# Editing a minibinder against a Mut7-C RNAse domain-containing protein

The target was a Mut7-C RNAse domain-containing protein from an unclassified Cenarchaeum, and the sequence used may be just one domain of it.

Target sequence: MIMFAYYLQGVAAYCMYMTHKFLADSMVGDVARNMRMLGHDTEYYPHMTQYDTLQYATTTGRIILTKNQRLLKKGVCTIYATTTHGIMKKIVDTFGIATDIVVSKSRCSICNGEQRDMDGTRRQCILCGKIYWDGTHIEHMRQIAKTWWQSSRV

Its site combined a tyrosine-rich helical stretch near the N-terminus, a helix bearing an aspartate and a run of threonines, and neighbouring loops. The binder had 90 residues and faced this surface with two helices.

Starting design: MSKEELKKEIMTLMDIYFSLFRILEGAQAQLRKNYKQKNAAAEANTGAGKKLQKALSKENKVLFKAGNATKKAIDKTFDEIKKLYKELQQ

Here is the predicted structure of the unmutated complex.
Amino acid sequence: MIMFAYYLQGVAAYCMYMTHKFLADSMVGDVARNMRMLGHDTEYYPHMTQYDTLQYATTTGRIILTKNQRLLKKGVCTIYATTTHGIMKKIVDTFGIATDIVVSKSRCSICNGEQRDMDGTRRQCILCGKIYWDGTHIEHMRQIAKTWWQSSRV
Amino acid sequence: MSKEELKKEIMTLMDIYFSLFRILEGAQAQLRKNYKQKNAAAEANTGAGKKLQKALSKENKVLFKAGNATKKAIDKTFDEIKKLYKELQQ
Repeated sequence: MIMFAYYLQGVAAYCMYMTHKFLADSMVGDVARNMRMLGHDTEYYPHMTQYDTLQYATTTGRIILTKNQRLLKKGVCTIYATTTHGIMKKIVDTFGIATDIVVSKSRCSICNGEQRDMDGTRRQCILCGKIYWDGTHIEHMRQIAKTWWQSSRV
Repeated sequence: MSKEELKKEIMTLMDIYFSLFRILEGAQAQLRKNYKQKNAAAEANTGAGKKLQKALSKENKVLFKAGNATKKAIDKTFDEIKKLYKELQQ
């Protein structure tokens, strides 16, 4: 293997490890919570304007998640649907995202923080301290997440 | 351009690419901090909070310009690397 082929292989490997990151618009805090529970870095600012949402997405490269059709602009990647379920289905279909909720891989639903193990059964957000565990709430959300695949049928 | 010259130029462009990426990450980190602070100020809905929002909006405009220029430079640098790599493979 020549040195430049190895060097470019390193750049390609870095790009292949980049995960998609999201920006939920001010109207879809529930979409942000769903995405964080699935383990995806999703920023959400309930007071962010439409203009700032577009500028922030352009600069950060984040994918906009929205119910607002006016956020479909050239130069940004936007997932638009009129319902939360529709947005989630489009994300799953577009990016092939796993819908399995794994608490050890989830992000804090409140602040988007990463979580660390507390005691083998509980996880704690490293930023805000909120505690999460695999209980009946998570199992309920797993049942909802299954519907994000089913709606692709006519 | 010789294969040795192509390899040296690709290595130089790779160093530039990673330096620009670090600069972009810095601008994005500051924007994240500013929007957290701006959002908190908007929620408080006070006169001092409105002044802070205005100041952060001005700073964010500068950060957007710098970040977007850095992104364009990154994209151009990466495109040149791809071009030279294709020449190297011939």

At the outset, binder Y35 on helix 1 lay among target Y45, M48, D52 and Y56, while binder F64 on helix 2 rested against target Q55, Y56 and T59. All structures and binding outcomes described here were computed from models of the complex, and none was measured.

## Design 1: M11F

M11F, on helix 1, left predicted binding about the same. Neither methionine nor phenylalanine made a lasting contact, so the ring apparently found no partner. The binder shifted, and its Y85 lost contact with target L8. The edit was not kept.

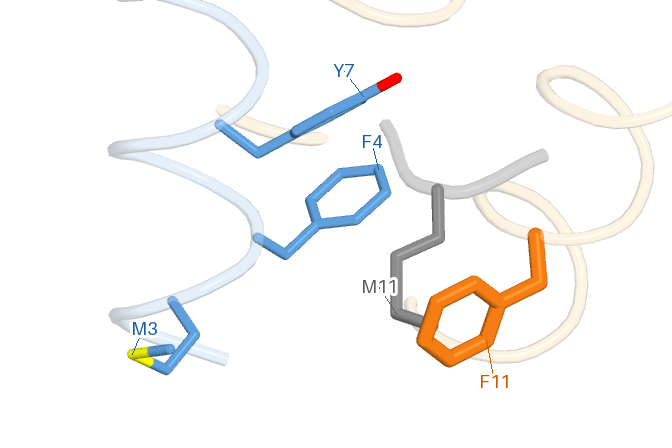
M11F is shown with target M3, F4 and Y7, with the old side chain gray, the new one orange and target residues blue. These views use one predicted model apiece and draw its polar contacts as dashes; the text counts only contacts that most of the models share.

## Design 2: R32V

R32V, on helix 1, was predicted to weaken binding greatly. Arginine had lain against target E43, whereas valine only grazed target E43, Y45 and Y56. Packing also lapsed between binder N39 and target H47, and between binder K71 and target T59. Valine was probably too short to replace arginine, which stayed.

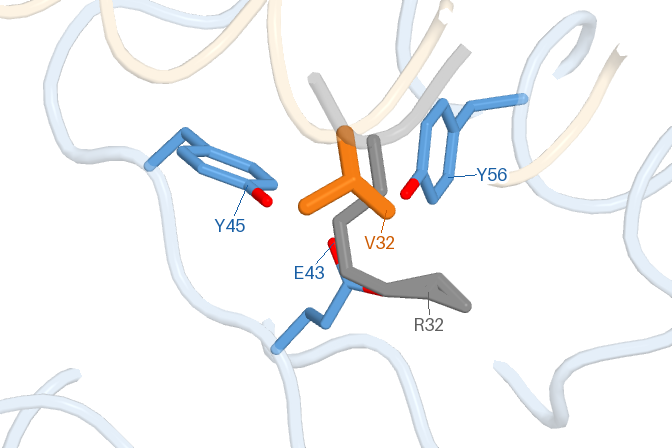
R32V is shown with target E43, Y45 and Y56.

## Design 3: K7E

With K7E, early in helix 1, the design scored level with the start. Lysine had no stable partner, and glutamate merely brushed target M3. A shift brought binder I10 and M11 against target M3, and M11 against target Y6, but separated binder Y85 from target L8. Gains and losses may have cancelled, and the edit was dropped.

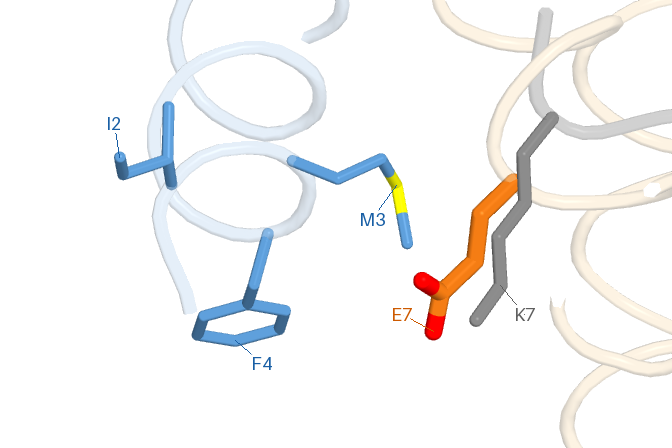
K7E is shown with target I2, M3 and F4.

## Design 4: E43L

The modelled interface deteriorated with E43L on the binder's helix 1. Both side chains made only glancing contact with target H47, and binder Y85 gained a contact with target F4, so the contacts did not explain the decline. Glutamate was retained.

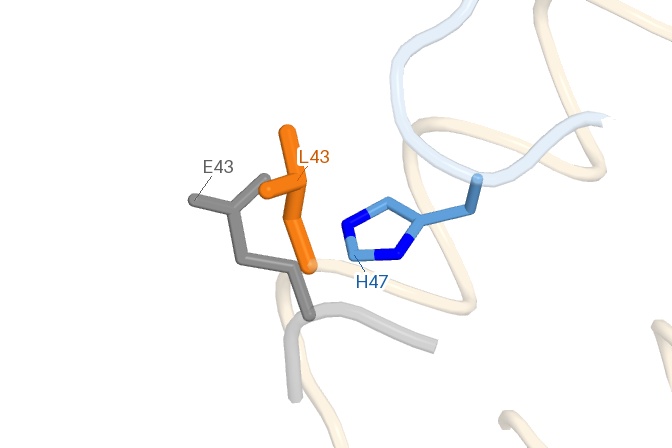
Binder edit E43L is shown with target H47.

## Design 5: F21V/K38E

F21V/K38E, both on helix 1, made little difference to predicted binding. Binder position 21 had no persistent contact before or after. At position 38, a salt bridge to target D52 gave way to two neighbouring negative charges. That normally carries a cost, so the bridge may have mattered little, although neither edit was tested alone. Neither was kept.

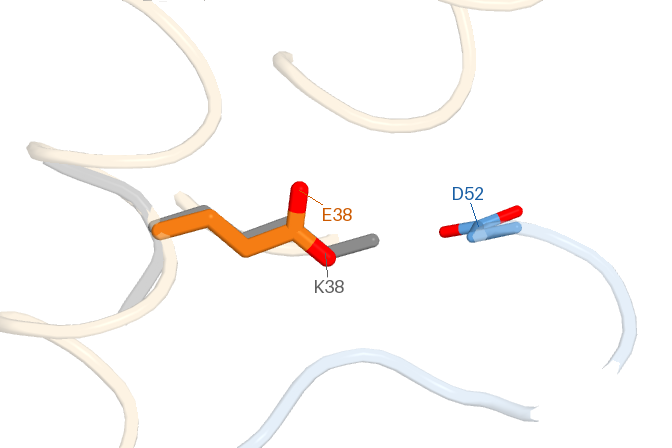
K38E is shown with target D52.

## Design 6: R32D

R32D scored far below the starting design. Aspartate formed a hydrogen bond to target Y56, but placed a negative charge near target E43, where arginine had rested. The binder moved, and its K36 met target Y45. Charge repulsion and lost reach plausibly outweighed these gains, and the edit was discarded.

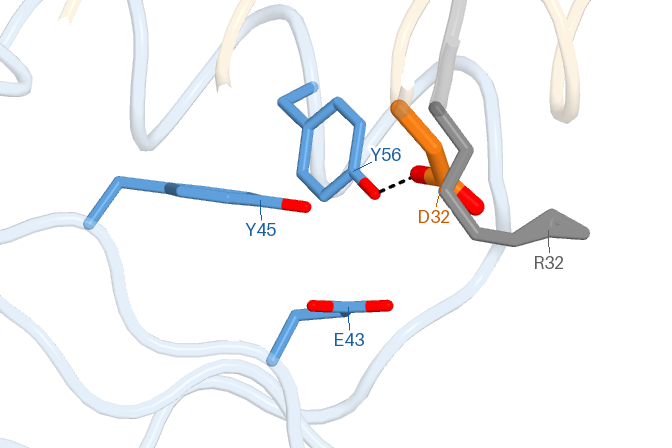
R32D is shown with target E43, Y45 and Y56.

## Design 7: R32W/F64Q

Predicted binding was far weaker with R32W/F64Q, one edit on each helix. Arginine had contacted target E43, and phenylalanine had covered target Q55, Y56 and T59. The variant could not be placed reliably, leaving its contacts unknown, and either edit or both could have been responsible. The start remained the best design so far.

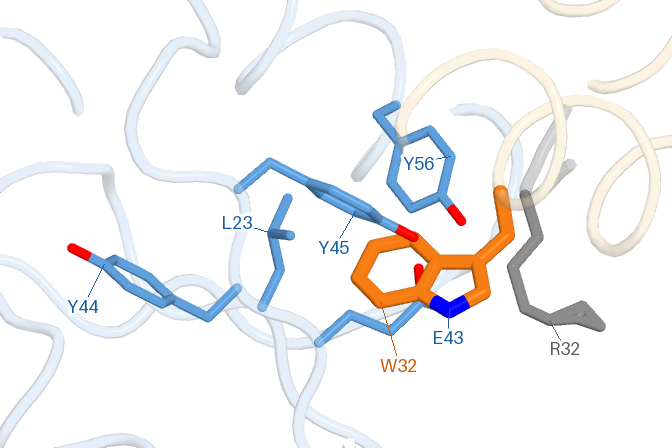
R32W, overlaid on the earlier design's pose, is shown with target L23, E43, Y44, Y45 and Y56.

## Design 8: L24D

L24D, on helix 1, was predicted to strengthen binding. Leucine had skimmed target T59, and aspartate lay just as lightly against target Y17. The binder shifted, however, setting its I10 against target M3 and its M11 against target M3 and Y6. In exchange, binder Q28 and K71 lost hydrogen bonds to the backbone of target T59 and T58 respectively, and binder L31 left target T59.

The benefit may have come from this repositioning, though similar gains near target M3 had not helped K7E. This became the best design so far.

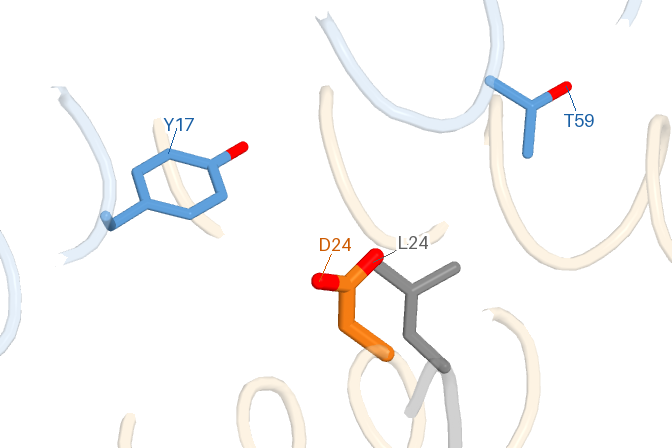
L24D is shown with target Y17 and T59.

## Design 9: Y35G

Adding Y35G to the L24D design made the modelled interface deteriorate sharply. Tyrosine had nestled among target Y45, M48, D52 and Y56 and hydrogen-bonded to D52. Glycine kept only a faint contact with target Y45, and binder N68 lost its hold on target T59. Removing the ring probably left a cavity, and glycine may also have loosened helix 1. The edit was dropped.

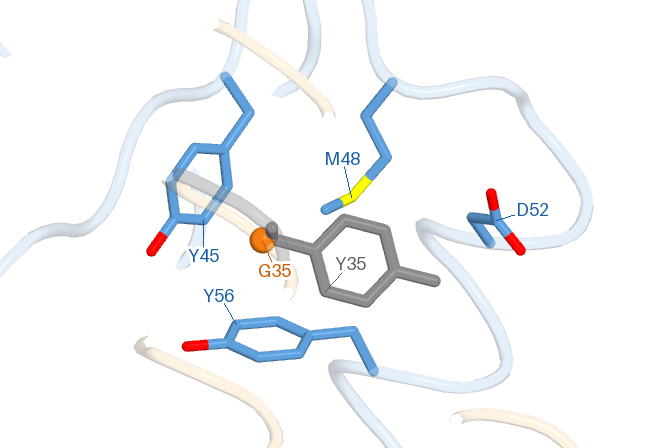
Y35G is shown with target Y45, M48, D52 and Y56.

## Design 10: K71D

K71D, on helix 2, scored far below the best design so far. In the L24D design, lysine had hydrogen-bonded to target Y17 and lain against both it and target T60. The variant gave no trustworthy binding arrangement, so the cause was uncertain, but a short, acidic side chain might have been unable to replace those contacts. Lysine stayed.

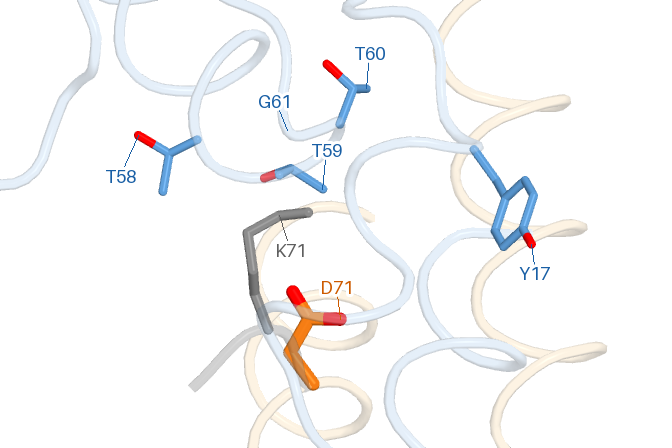
K71D is shown with target Y17, T58, T59, T60 and G61.

## Design 11: N39F

Predicted binding was weaker with N39F on helix 1. Asparagine had fitted against target loop residues Y45, P46 and H47, with a hydrogen bond to the H47 backbone. Phenylalanine touched only H47, which binder A42 no longer reached. The loop seemed to suit a compact amide better than a ring unable to make that bond, and the edit was not kept.

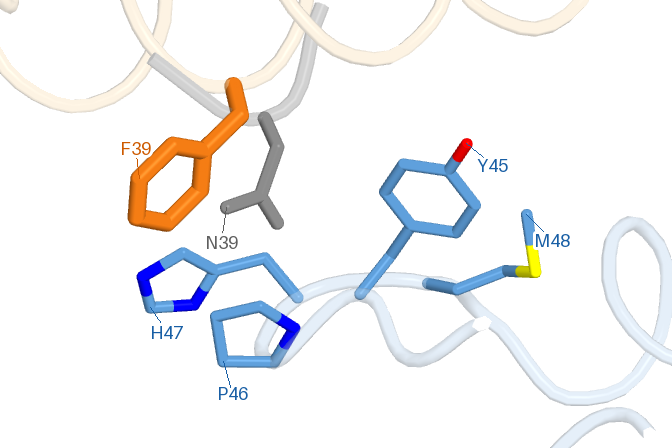
N39F is shown with target Y45, P46, H47 and M48.

## Design 12: Y35F

The modelled interface improved with Y35F. Phenylalanine preserved the contacts with target Y45, M48, D52 and Y56 while giving up the hydrogen bond to D52. Together with Y35G, this suggested that the ring was what mattered. A partly buried hydroxyl must shed water, and its hydrogen bond may not have repaid that cost. Y35F was carried forward with L24D.

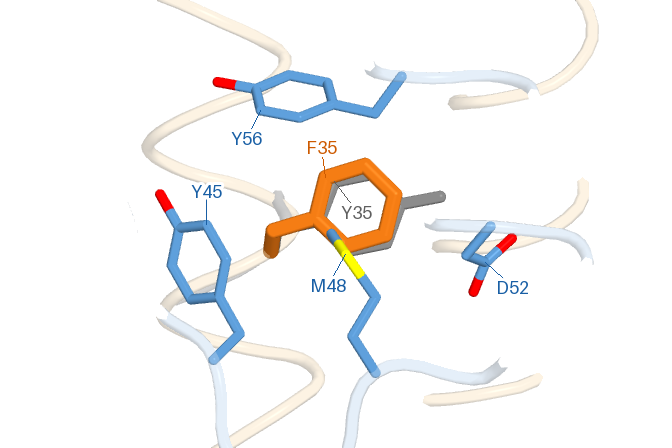
Y35F is shown with target Y45, M48, D52 and Y56.

## Design 13: Y17L/D75H

Y17L/D75H scored above the L24D/Y35F design. On helix 1, binder Y17 had rested on target G10 and hydrogen-bonded to its backbone, whereas leucine scarcely reached it. On helix 2, histidine kept aspartate's hydrogen bond to target Y14 and added packing against target Y14 and M18. Binder M14 and F18 gained contacts with target G10 and A13 respectively, while binder L88 left target M3.

The smaller leucine may have let its neighbours settle closer while histidine offered a broader surface, but their contributions could not be separated. Both were kept.

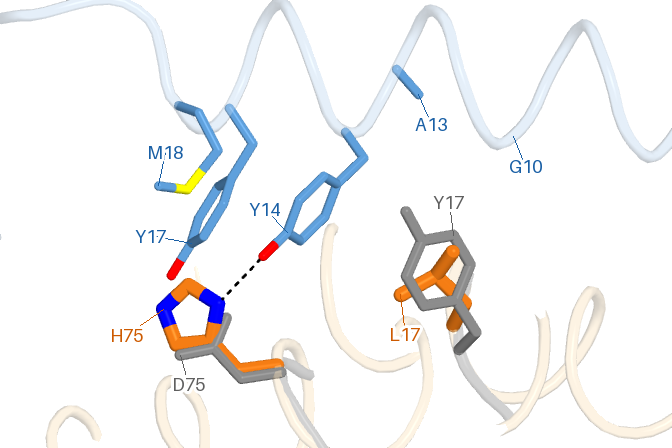
Binder edits Y17L/D75H are shown with target G10, A13, Y14, Y17 and M18.

## Design 14: L31I/A42E

Predicted binding was essentially unchanged by L31I/A42E on helix 1. Binder position 31 still met target Y56, and position 42 still met target H47. Binder R32 gained a salt bridge to target E43 and moved clear of the like-charged target R62. Binder K61 reached target Y51, and binder N68 bonded to the target T59 backbone. Perhaps offsetting this, binder N39 left target Y45 and binder F64 left target T59. The pair was not adopted.

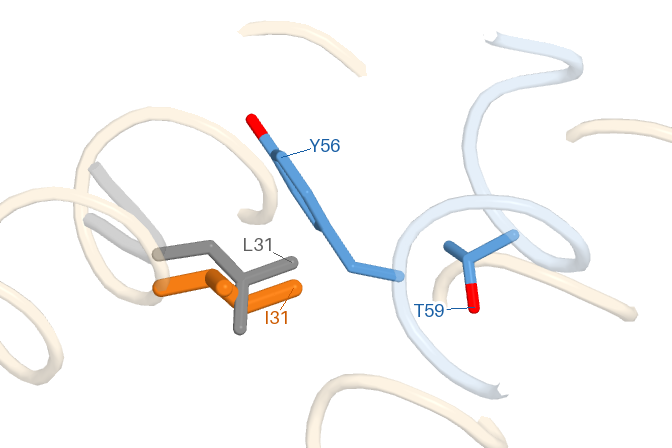
L31I is shown with target Y56 and T59.

## Design 15: D24P

D24P was predicted to weaken binding severely. Aspartate by then sat against target Y17, but proline held no lasting contact, and binder K7 lost target M3. Proline lacks the backbone amide hydrogen that a helix relies on, so it may have distorted helix 1. Aspartate stayed.

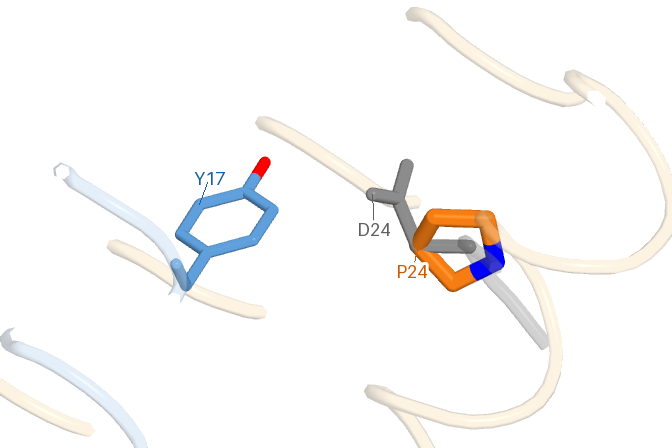
D24P is shown with target Y17.

## The resulting design: Y17L/L24D/Y35F/D75H

Design 13 was the best overall. Its predicted binding was far stronger than that of the start, and its interface was modelled with confidence.

Final sequence: MSKEELKKEIMTLMDILFSLFRIDEGAQAQLRKNFKQKNAAAEANTGAGKKLQKALSKENKVLFKAGNATKKAIHKTFDEIKKLYKELQQ

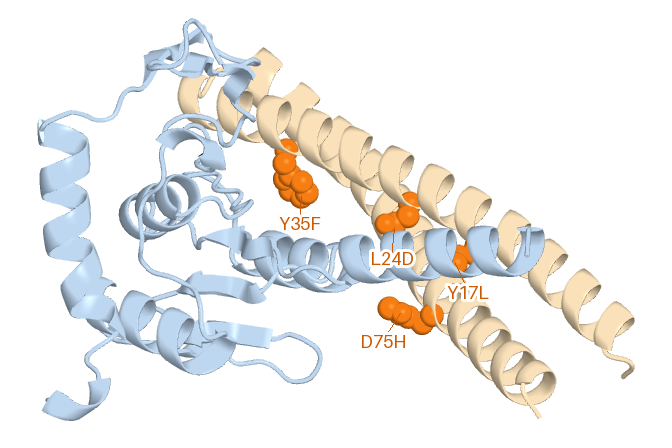
The final complex is shown with the target pale blue, the binder pale orange and side chains that differ from the start as orange spheres.

## What this target wants from a binder

The predictions favored an aromatic ring at binder position 35, among target Y45, M48, D52 and Y56, with phenylalanine ahead of tyrosine. They also favored a small hydrogen-bonding amide at 39 and long, positive side chains at 32 and 71, although binder K71 was not among the final contacts.

Along the target's N-terminal helical stretch, the models preferred aspartate at binder position 24, and leucine at 17 paired with histidine at 75. Binder M11, M14, F18, F21, I74, F78 and Y85 supplied hydrophobic packing there, and binder F64 covered target Q55, Y56 and T59, though the individual worth of these final contacts was untested.

The predictions argued against glycine at binder position 35, proline at 24, valine or aspartate at 32, aspartate at 71, phenylalanine at 39, leucine at 43 and the pair R32W/F64Q.